# Variants of a minibinder against Flavobacterium phosphohistidine phosphatase

Target, phosphohistidine phosphatase from Flavobacterium: MKFKLSLIRHAKSSWEFPLDDRLRPLNERGIANAEKMRIALIREQCIPQKVYTSPAVRARTTAKIIMENQEASFPILEIAEELYTFEANNLERFVKKMNPKFSSVFLFGHNNAITDFVNKFGDLFIPNVPTAGWVTIEFEAESWAAITKGKTIRFITPSAL

Starting binder: MSEELKKQISSKLLEKFKEGAPEPDDIAQIFRSGLKKAKDPEERKQVLEFQRSLLKELLADPSTDRAFPNPASKKEAFRLMLEILDRLEAQ

This is the structural model for those sequences.
């Protein structure tokens, strides 16, 4: 079976107010870059079956902007507490528990969990996934639990648009 | 703990402040990368102490003020960076 995993790092956040980390919003540059990525998603005609996001406001807002008008999402973003992590091992554990009925999934989260994950499981070395950066890895496996190495089929960033 | 490792950690951290207020997850990676280079538990402790001392120095340094819109936000950002180190120490 083919599984497609898209990992998107949240867009640039704001330090305008001394908020708790979970509550820090996107800054103006972050919003603009998320909008560029929304247009890129439409152009790529990538429609996921499931979308998960970290509970952090900056991740949820990035997901809401990028996934706007996506049919598969029905603007329902599932919040997964486990995606509020900076560690690739925690991200891997979450990915391997996903329901295999969803073969195309988007995750919105954080570095270095994302960068380390894509270097462990993809076939393209990426030194850093920038804010709002989008990587897609395609796996041939029986389930998410059985994934090993996949093929990196997409790496799109706001600065390259 | 070598002077080369100290310079490496300091340079990467200062570079992030040139880009404006850093994302916490970028800071976590700099700290984790430095800890991975420790040869043994004693050097790991030395790296952690150096990273804490560096954060306290940068908090007090007026040259880092321009990365933040106000003093309260600078104070909260450095509190978060120190909290990240506490979590890494517990691992």
């Amino acid at each position: 079976m083919k599984f497609k995993l898209s990992l998107i790092r949240h867009a640039k956040s704001s330090w305008e107010f001394p908020l708790d980390d979970r509550l820090r919003p996107l800054n103006e540059r972050g919003i603009a870059n998320a909008e560029k990525m929304r247009i890129a998603l439409i152009r790529e005609q990538c429609i996921p079956q499931k979308v998960y996001t970290s509970p952090a406001v900056r991740a949820r807002t990035t997901a809401k902007i990028i996934m706007e008008n996506q049919e598969a999402s029905f603007p329902i973003l599932e919040i997964a507490e486990e995606l509020y992590t900076f560690e690739a091992n925690n991200l891997e554990r979450f990915v391997k528990k996903m329901n295999p009925k969803f073969s195309s999934v988007f995750l919105f989260g954080h570095n270095n969990a994302i960068t380390d994950f894509v270097n462990k499981f993809g076939d393209l070395f990426i030194p850093n996934v920038p804010t709002a950066g989008w990587v897609t890895i395609e796996f041939e496996a029986e389930s998410w639990a059985a994934i090993t190495k996949g093929k990196t089929i997409r790496f799109i960033t706001p600065s390259a648009l | 703990m070598s002077e080369e490792l100290k310079k490496q950690i300091s340079s990467k951290l200062l570079e992030k402040f040139k880009e404006g207020a850093p994302e916490p997850d970028d800071i976590a990676q700099i700290f984790r990368s430095g800890l991975k280079k420790a040869k043994d538990p004693e050097e790991r402790k030395q790296v952690l102490e150096f990273q804490r001392s560096l954060l306290k120095e940068l908090l007090a340094d007026p040259s880092t003020d321009r990365a933040f819109p106000n003093p309260a936000s600078k104070k909260e950002a450095f509190r978060l960076m120190l909290e990240i180190l506490d979590r890494l120490e517990a691992q």

All structures and outcomes below were predicted by computation, and none was measured.

## Binder helix 5 and the acidic patch

Round 1 changed binder serine 73 to glutamine, which underperformed the starting template in silico. In helix 5, the serine had hydrogen-bonded to the backbone of target Trp15. The variant could not be placed reliably, perhaps because glutamine was too long for that close contact.

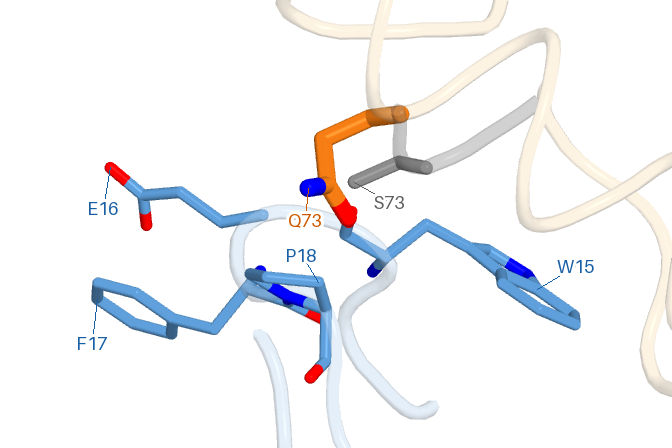
Serine 73 (old side chain, gray) to glutamine (new, orange), with target Trp15, Glu16, Phe17 and Pro18 in blue. Here and below, any dashes link polar atoms that lie close in one sampled model; a bond that most other predictions lack is treated as absent in the text.

In round 2, changing glutamate 23 to arginine made a far poorer predicted binder. This loop glutamate had formed salt bridges with target Lys12 and Arg24 and hydrogen bonds with target Ser13. No dependable binding mode emerged, plausibly because arginine brought positive charge between basic residues.

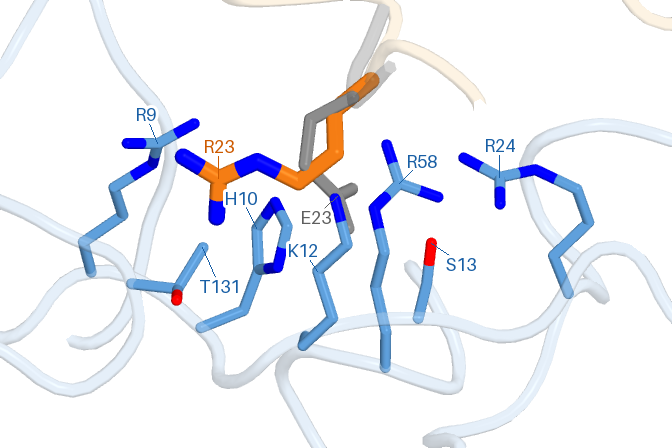
Glutamate 23 to arginine, with target Lys12, Ser13 and Arg24.

Round 3 changed aspartate 25 to tyrosine, and the modelled interaction got weaker. From helix 2, the aspartate had paired with the target's Arg9 and hydrogen-bonded to its His10 and Asn111 backbone. A bulky, neutral ring probably suited this polar site poorly, although the variant's placement was uncertain.

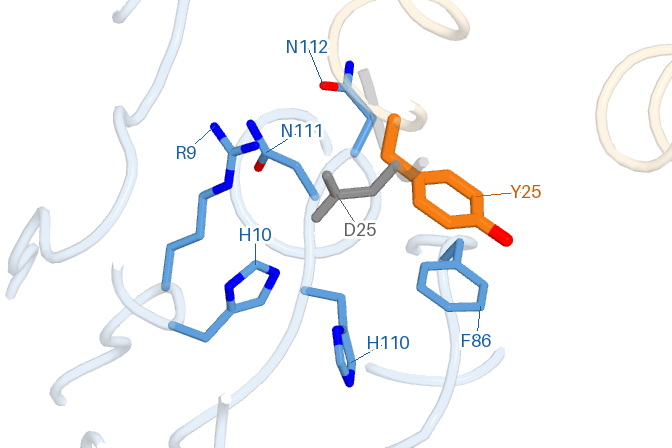
Aspartate 25 to tyrosine, with target Arg9, His10 and Asn111.

With glutamate 23 changed to serine in round 4, the modelled interface deteriorated sharply. No reliable complex was obtained. Serine lacks the charge and reach that had engaged target Lys12 and Arg24, suggesting that simply avoiding repulsion was insufficient here.

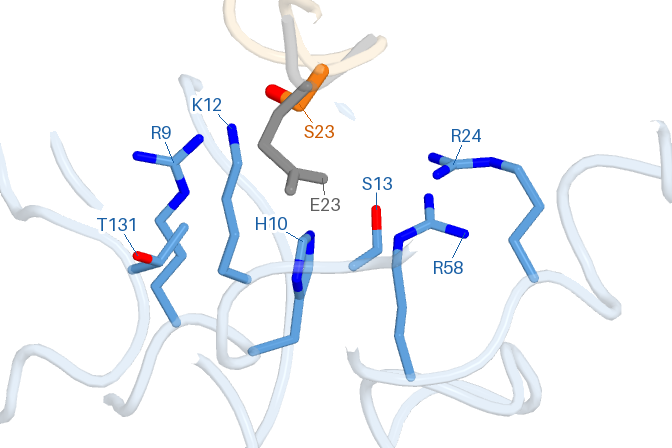
Glutamate 23 to serine, with target Lys12, Ser13 and Arg24.

## Binder helix 5 beside target Trp15

Round 5 changed leucine 80 to glutamine, and the predicted effect was strongly positive. Leucine had only rested against target Asp21. Glutamine kept that contact, touched the target's Trp15, and hydrogen-bonded to its Leu19 backbone and Arg24. An amide both donates and accepts hydrogen bonds, so it probably satisfied polar groups that leucine could only cover. This variant became the template.

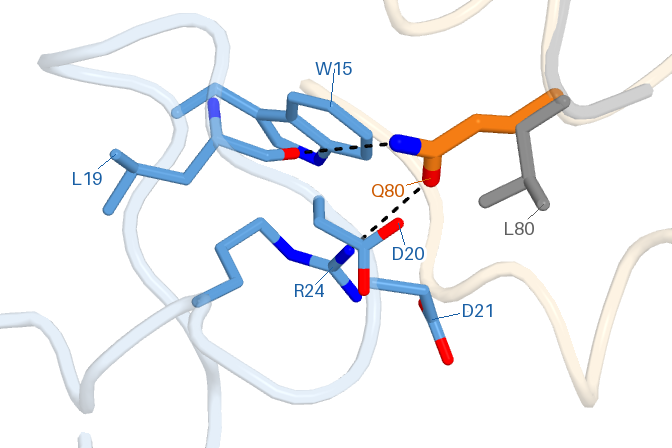
Leucine 80 to glutamine, with target Trp15, Leu19, Asp21 and Arg24.

Changing alanine 77 to glutamate in round 6 greatly weakened the modelled interaction. Alanine's methyl group had sat against target Trp15, where a longer, charged side chain was probably hard to accommodate. The variant had no well-defined position on the target.

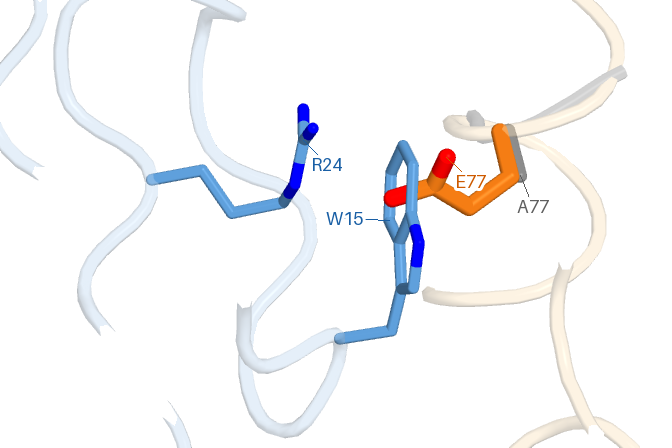
Alanine 77 to glutamate, with target Trp15 and Arg24.

## The site around target Arg9 and His10

Round 7 changed glutamate 23 to arginine, aspartate 25 to glutamate and isoleucine 84 to methionine, yielding a far poorer predicted binder. Both acids had engaged the region around target His10, whereas the isoleucine in helix 5 had no consistent contact. The new arrangement was unresolved. Given round 2, the charge reversal may have sufficed, but the changes were not separated.

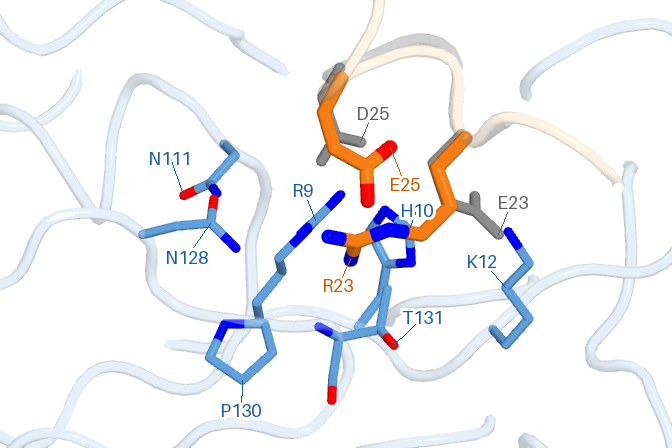
Glutamate 23 to arginine and aspartate 25 to glutamate, with target Arg9, His10 and Lys12.

In round 8, changing aspartate 25 to serine had a negative predicted effect. Serine still touched target Asn111, but the salt bridge to target Arg9 became a hydrogen bond, and the bonds to the target's His10 and Asn111 backbone disappeared. A hydroxyl apparently replaced only part of the carboxylate's network.

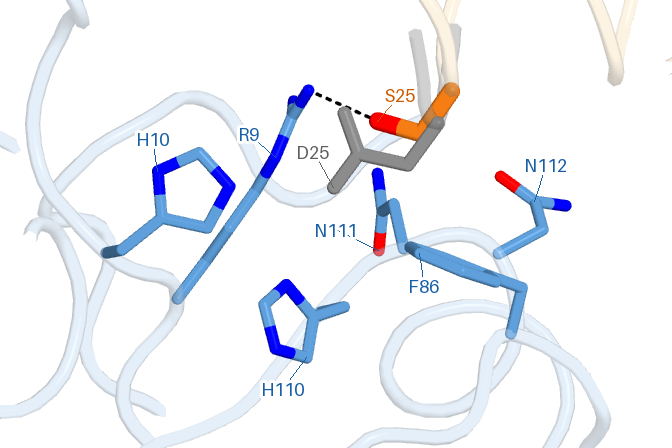
Aspartate 25 to serine, with target Arg9, His10 and Asn111.

Round 9 changed proline 22 to serine, aspartate 25 to tyrosine and aspartate 26 to alanine, and the modelled interface deteriorated greatly. The loop proline had only grazed the target, but both aspartates had formed salt bridges with target Arg9. Removing both partners of that arginine may explain why no convincing complex emerged.

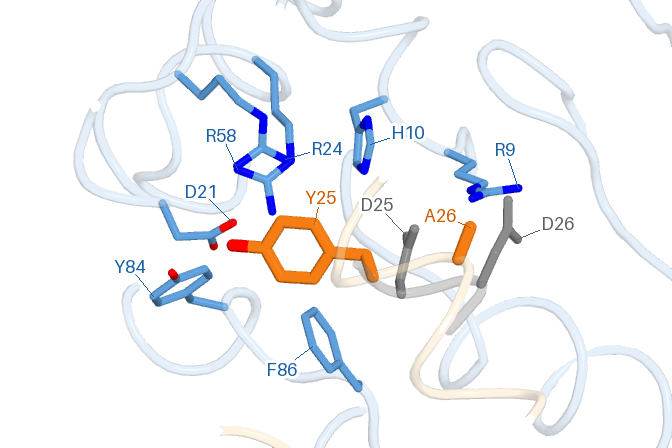
Aspartate 25 to tyrosine and aspartate 26 to alanine, with target Arg9, His10 and Phe86.

The round 10 variant, changing aspartate 25 to leucine, arginine 32 to lysine and serine 73 to glutamate, underperformed heavily in silico. Leucine retained only the contact with target Phe86, and lysine lost the salt bridges to target Glu87 and Asp116, while glutamate preserved the bond to the backbone of target Trp15. The binder shifted, and its Glu23 stopped pairing with target Arg24. The lost charge pairs probably outweighed new hydrogen bonds from binder Gln80.

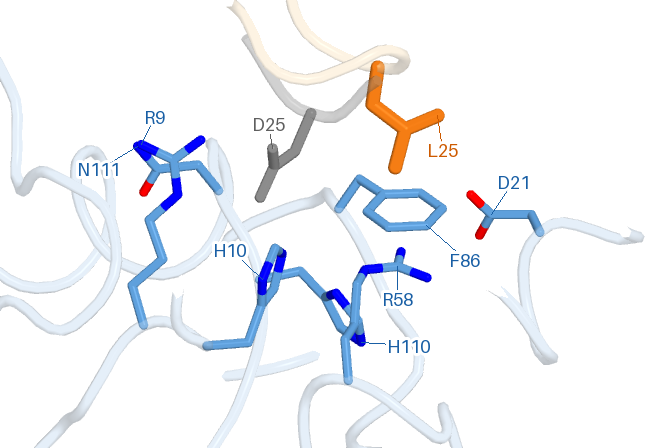
Aspartate 25 to leucine, with target Arg9, His10 and Phe86.

Round 11 changed glutamate 23 to aspartate, and the modelled interaction got much weaker. The shorter acid kept the salt bridges and hydrogen bonds but no longer packed against target Lys12, Ser13 or Thr131. Binder Gln29 also lost its hydrogen bond to target Asn112. Reach therefore seemed to matter alongside charge, although the contacts only partly explained so large a loss.

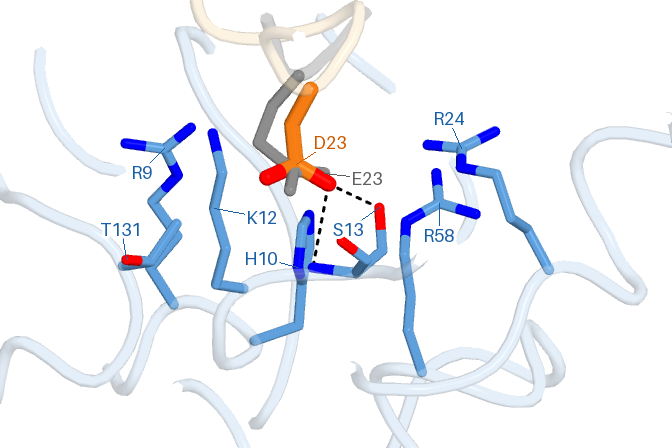
Glutamate 23 to aspartate, with target Lys12, Ser13, Arg24 and Thr131.

## Binder helix 2 and the interface loops

In round 12, changing alanine 28 to tyrosine gave a better predicted binder. From helix 2, alanine had touched only target Phe86. Tyrosine lay against both target Phe86 and Glu87 and hydrogen-bonded to the latter, so its ring and hydroxyl apparently matched this aromatic and acidic pair. The change joined Gln80 in the template.

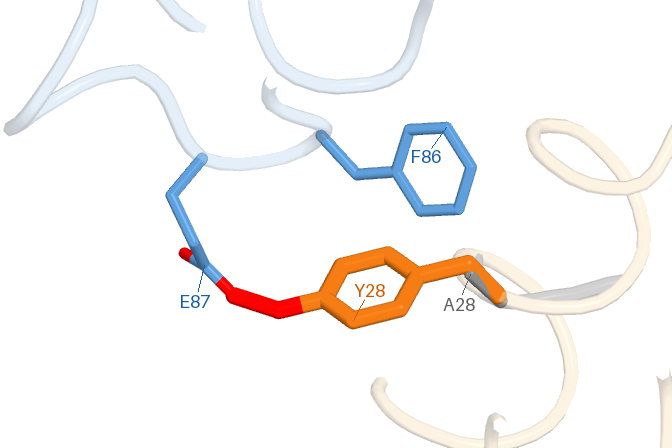
Alanine 28 to tyrosine, with target Phe86 and Glu87.

Round 13 changed glutamate 23 to tyrosine, proline 69 to tyrosine and glutamine 91 to arginine, with a strongly negative predicted effect. The loop proline had rested on target Trp15 and Glu16, and the terminal glutamine had only brushed target Glu87. The variant could not be positioned with confidence. Losing the glutamate's polar network was a plausible cause, though not an isolated one.

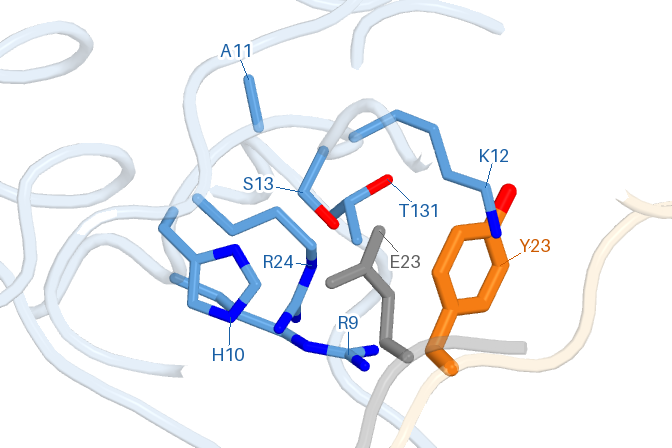
Glutamate 23 to tyrosine, with target His10, Lys12, Ser13 and Arg24.

Round 14 changed alanine 21 to aspartate, proline 24 to leucine and asparagine 70 to arginine, and the variant outperformed the template in silico. The loop aspartate replaced alanine's packing against target Trp15 with hydrogen bonds to that residue's backbone and to target Asn27. Leucine in helix 2 contacted target Trp15 and Asp21, whereas proline had met target Arg24 and Phe86. In another loop, arginine kept the bond to the backbone of target Glu16 and also reached target Phe17.

Together, these gains apparently offset the lost salt bridge between binder Glu23 and target Lys12. No single change could be credited, and all three entered the template.

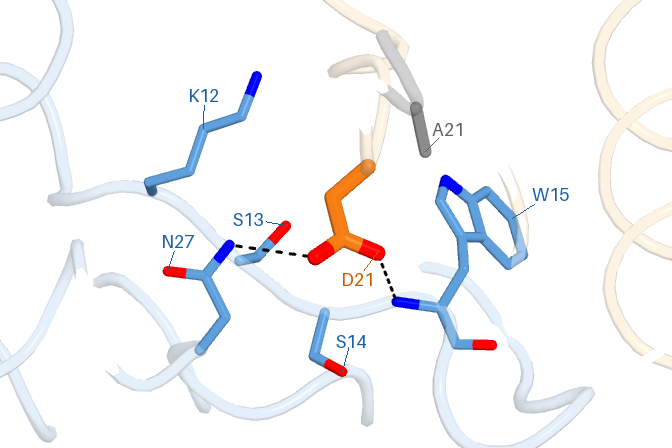
Alanine 21 to aspartate, with target Lys12, Ser14, Trp15 and Asn27.

## The target loop from Trp15 to Leu19

The modelled interface deteriorated in round 15, with arginine 70 changed to lysine, serine 73 to aspartate and glutamate 76 to arginine. Binder positions 70 and 73 lost their hydrogen bonds to the target backbone, as did binder Gln80. The new arginine bonded to the backbone of target Trp15 and Phe17, apparently without compensating. Unlike serine, aspartate's side chain normally cannot donate a hydrogen bond, which may have contributed.

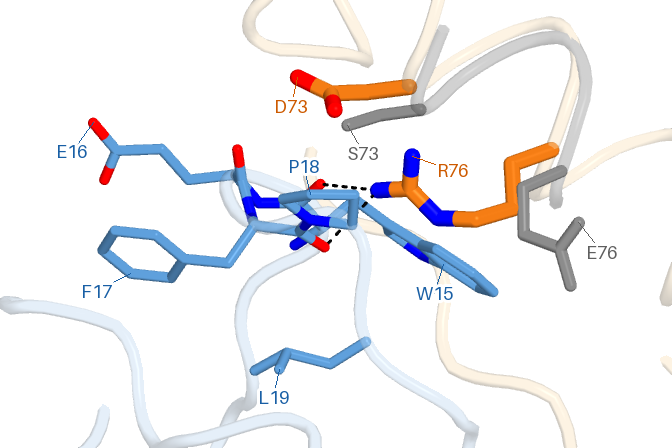
Serine 73 to aspartate and glutamate 76 to arginine, with target Trp15 through Leu19.

Round 16 changed aspartate 21 to alanine, arginine 70 to histidine and alanine 77 to leucine, producing a poorer predicted binder. Alanine gave up the hydrogen bonds to target Lys12, Trp15 and Asn27, and histidine scarcely reached target Glu16. Leucine still contacted target Trp15, so the lost polar contacts offered the likelier explanation.

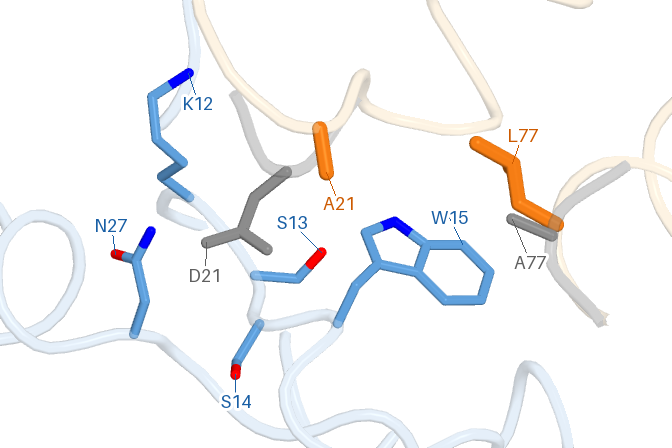
Aspartate 21 to alanine and alanine 77 to leucine, with target Lys12, Trp15 and Asn27.

## Target Glu87 and Asp116

When round 17 changed arginine 32 to aspartate, the modelled interaction became far weaker. The helix 2 arginine had formed salt bridges with target Glu87 and Asp116. An aspartate would probably be repelled by both, and no credible binding mode was found.

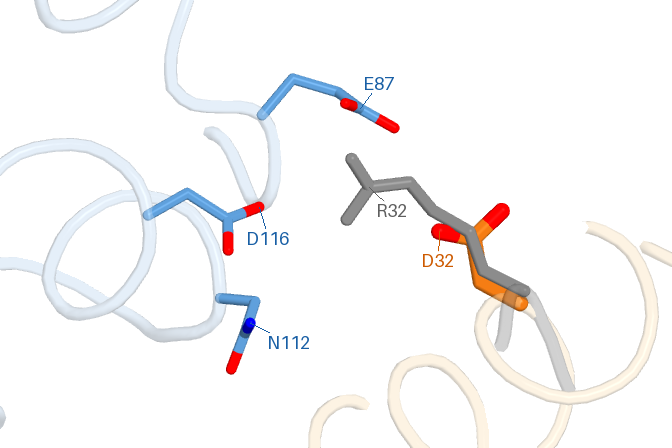
Arginine 32 to aspartate, with target Glu87, Asn112 and Asp116.

## The whole interface

The round 14 template ranked best and was a far better predicted binder than the start. It carried alanine 21 to aspartate, proline 24 to leucine, alanine 28 to tyrosine, asparagine 70 to arginine and leucine 80 to glutamine.

Final binder: MSEELKKQISSKLLEKFKEGDPELDDIYQIFRSGLKKAKDPEERKQVLEFQRSLLKELLADPSTDRAFPRPASKKEAFRQMLEILDRLEAQ

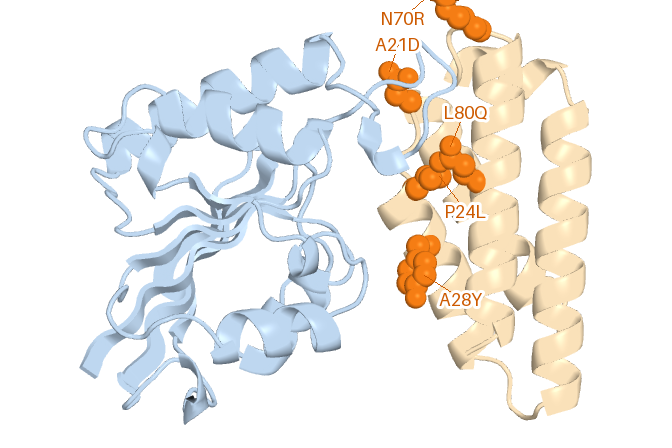
The final complex, with the target pale blue, the binder pale orange and side chains that differ from the start as orange spheres.

The predictions favored acidic binder residues facing the target's Arg9, His10, Lys12 and Ser13. Position 23 needed glutamate, with even aspartate falling well short, and position 25 did best with aspartate. Binder Asp26 also paired with target Arg9 but was never changed alone. Further along helix 2, tyrosine at 28 suited target Phe86 and Glu87, and arginine at 32 complemented target Glu87 and Asp116.

Along the target's Trp15 loop, the predictions favored a small hydrogen-bonding serine at binder position 73, a small nonpolar alanine at 77 and a polar glutamine at 80. Binder Asp21, Leu24 and Arg70 were favored as a group. The predictions argued against reversing the charge at 23 or 32, shortening the acid at 23, removing the acid at 25, and placing longer polar or charged side chains at 73 or 77.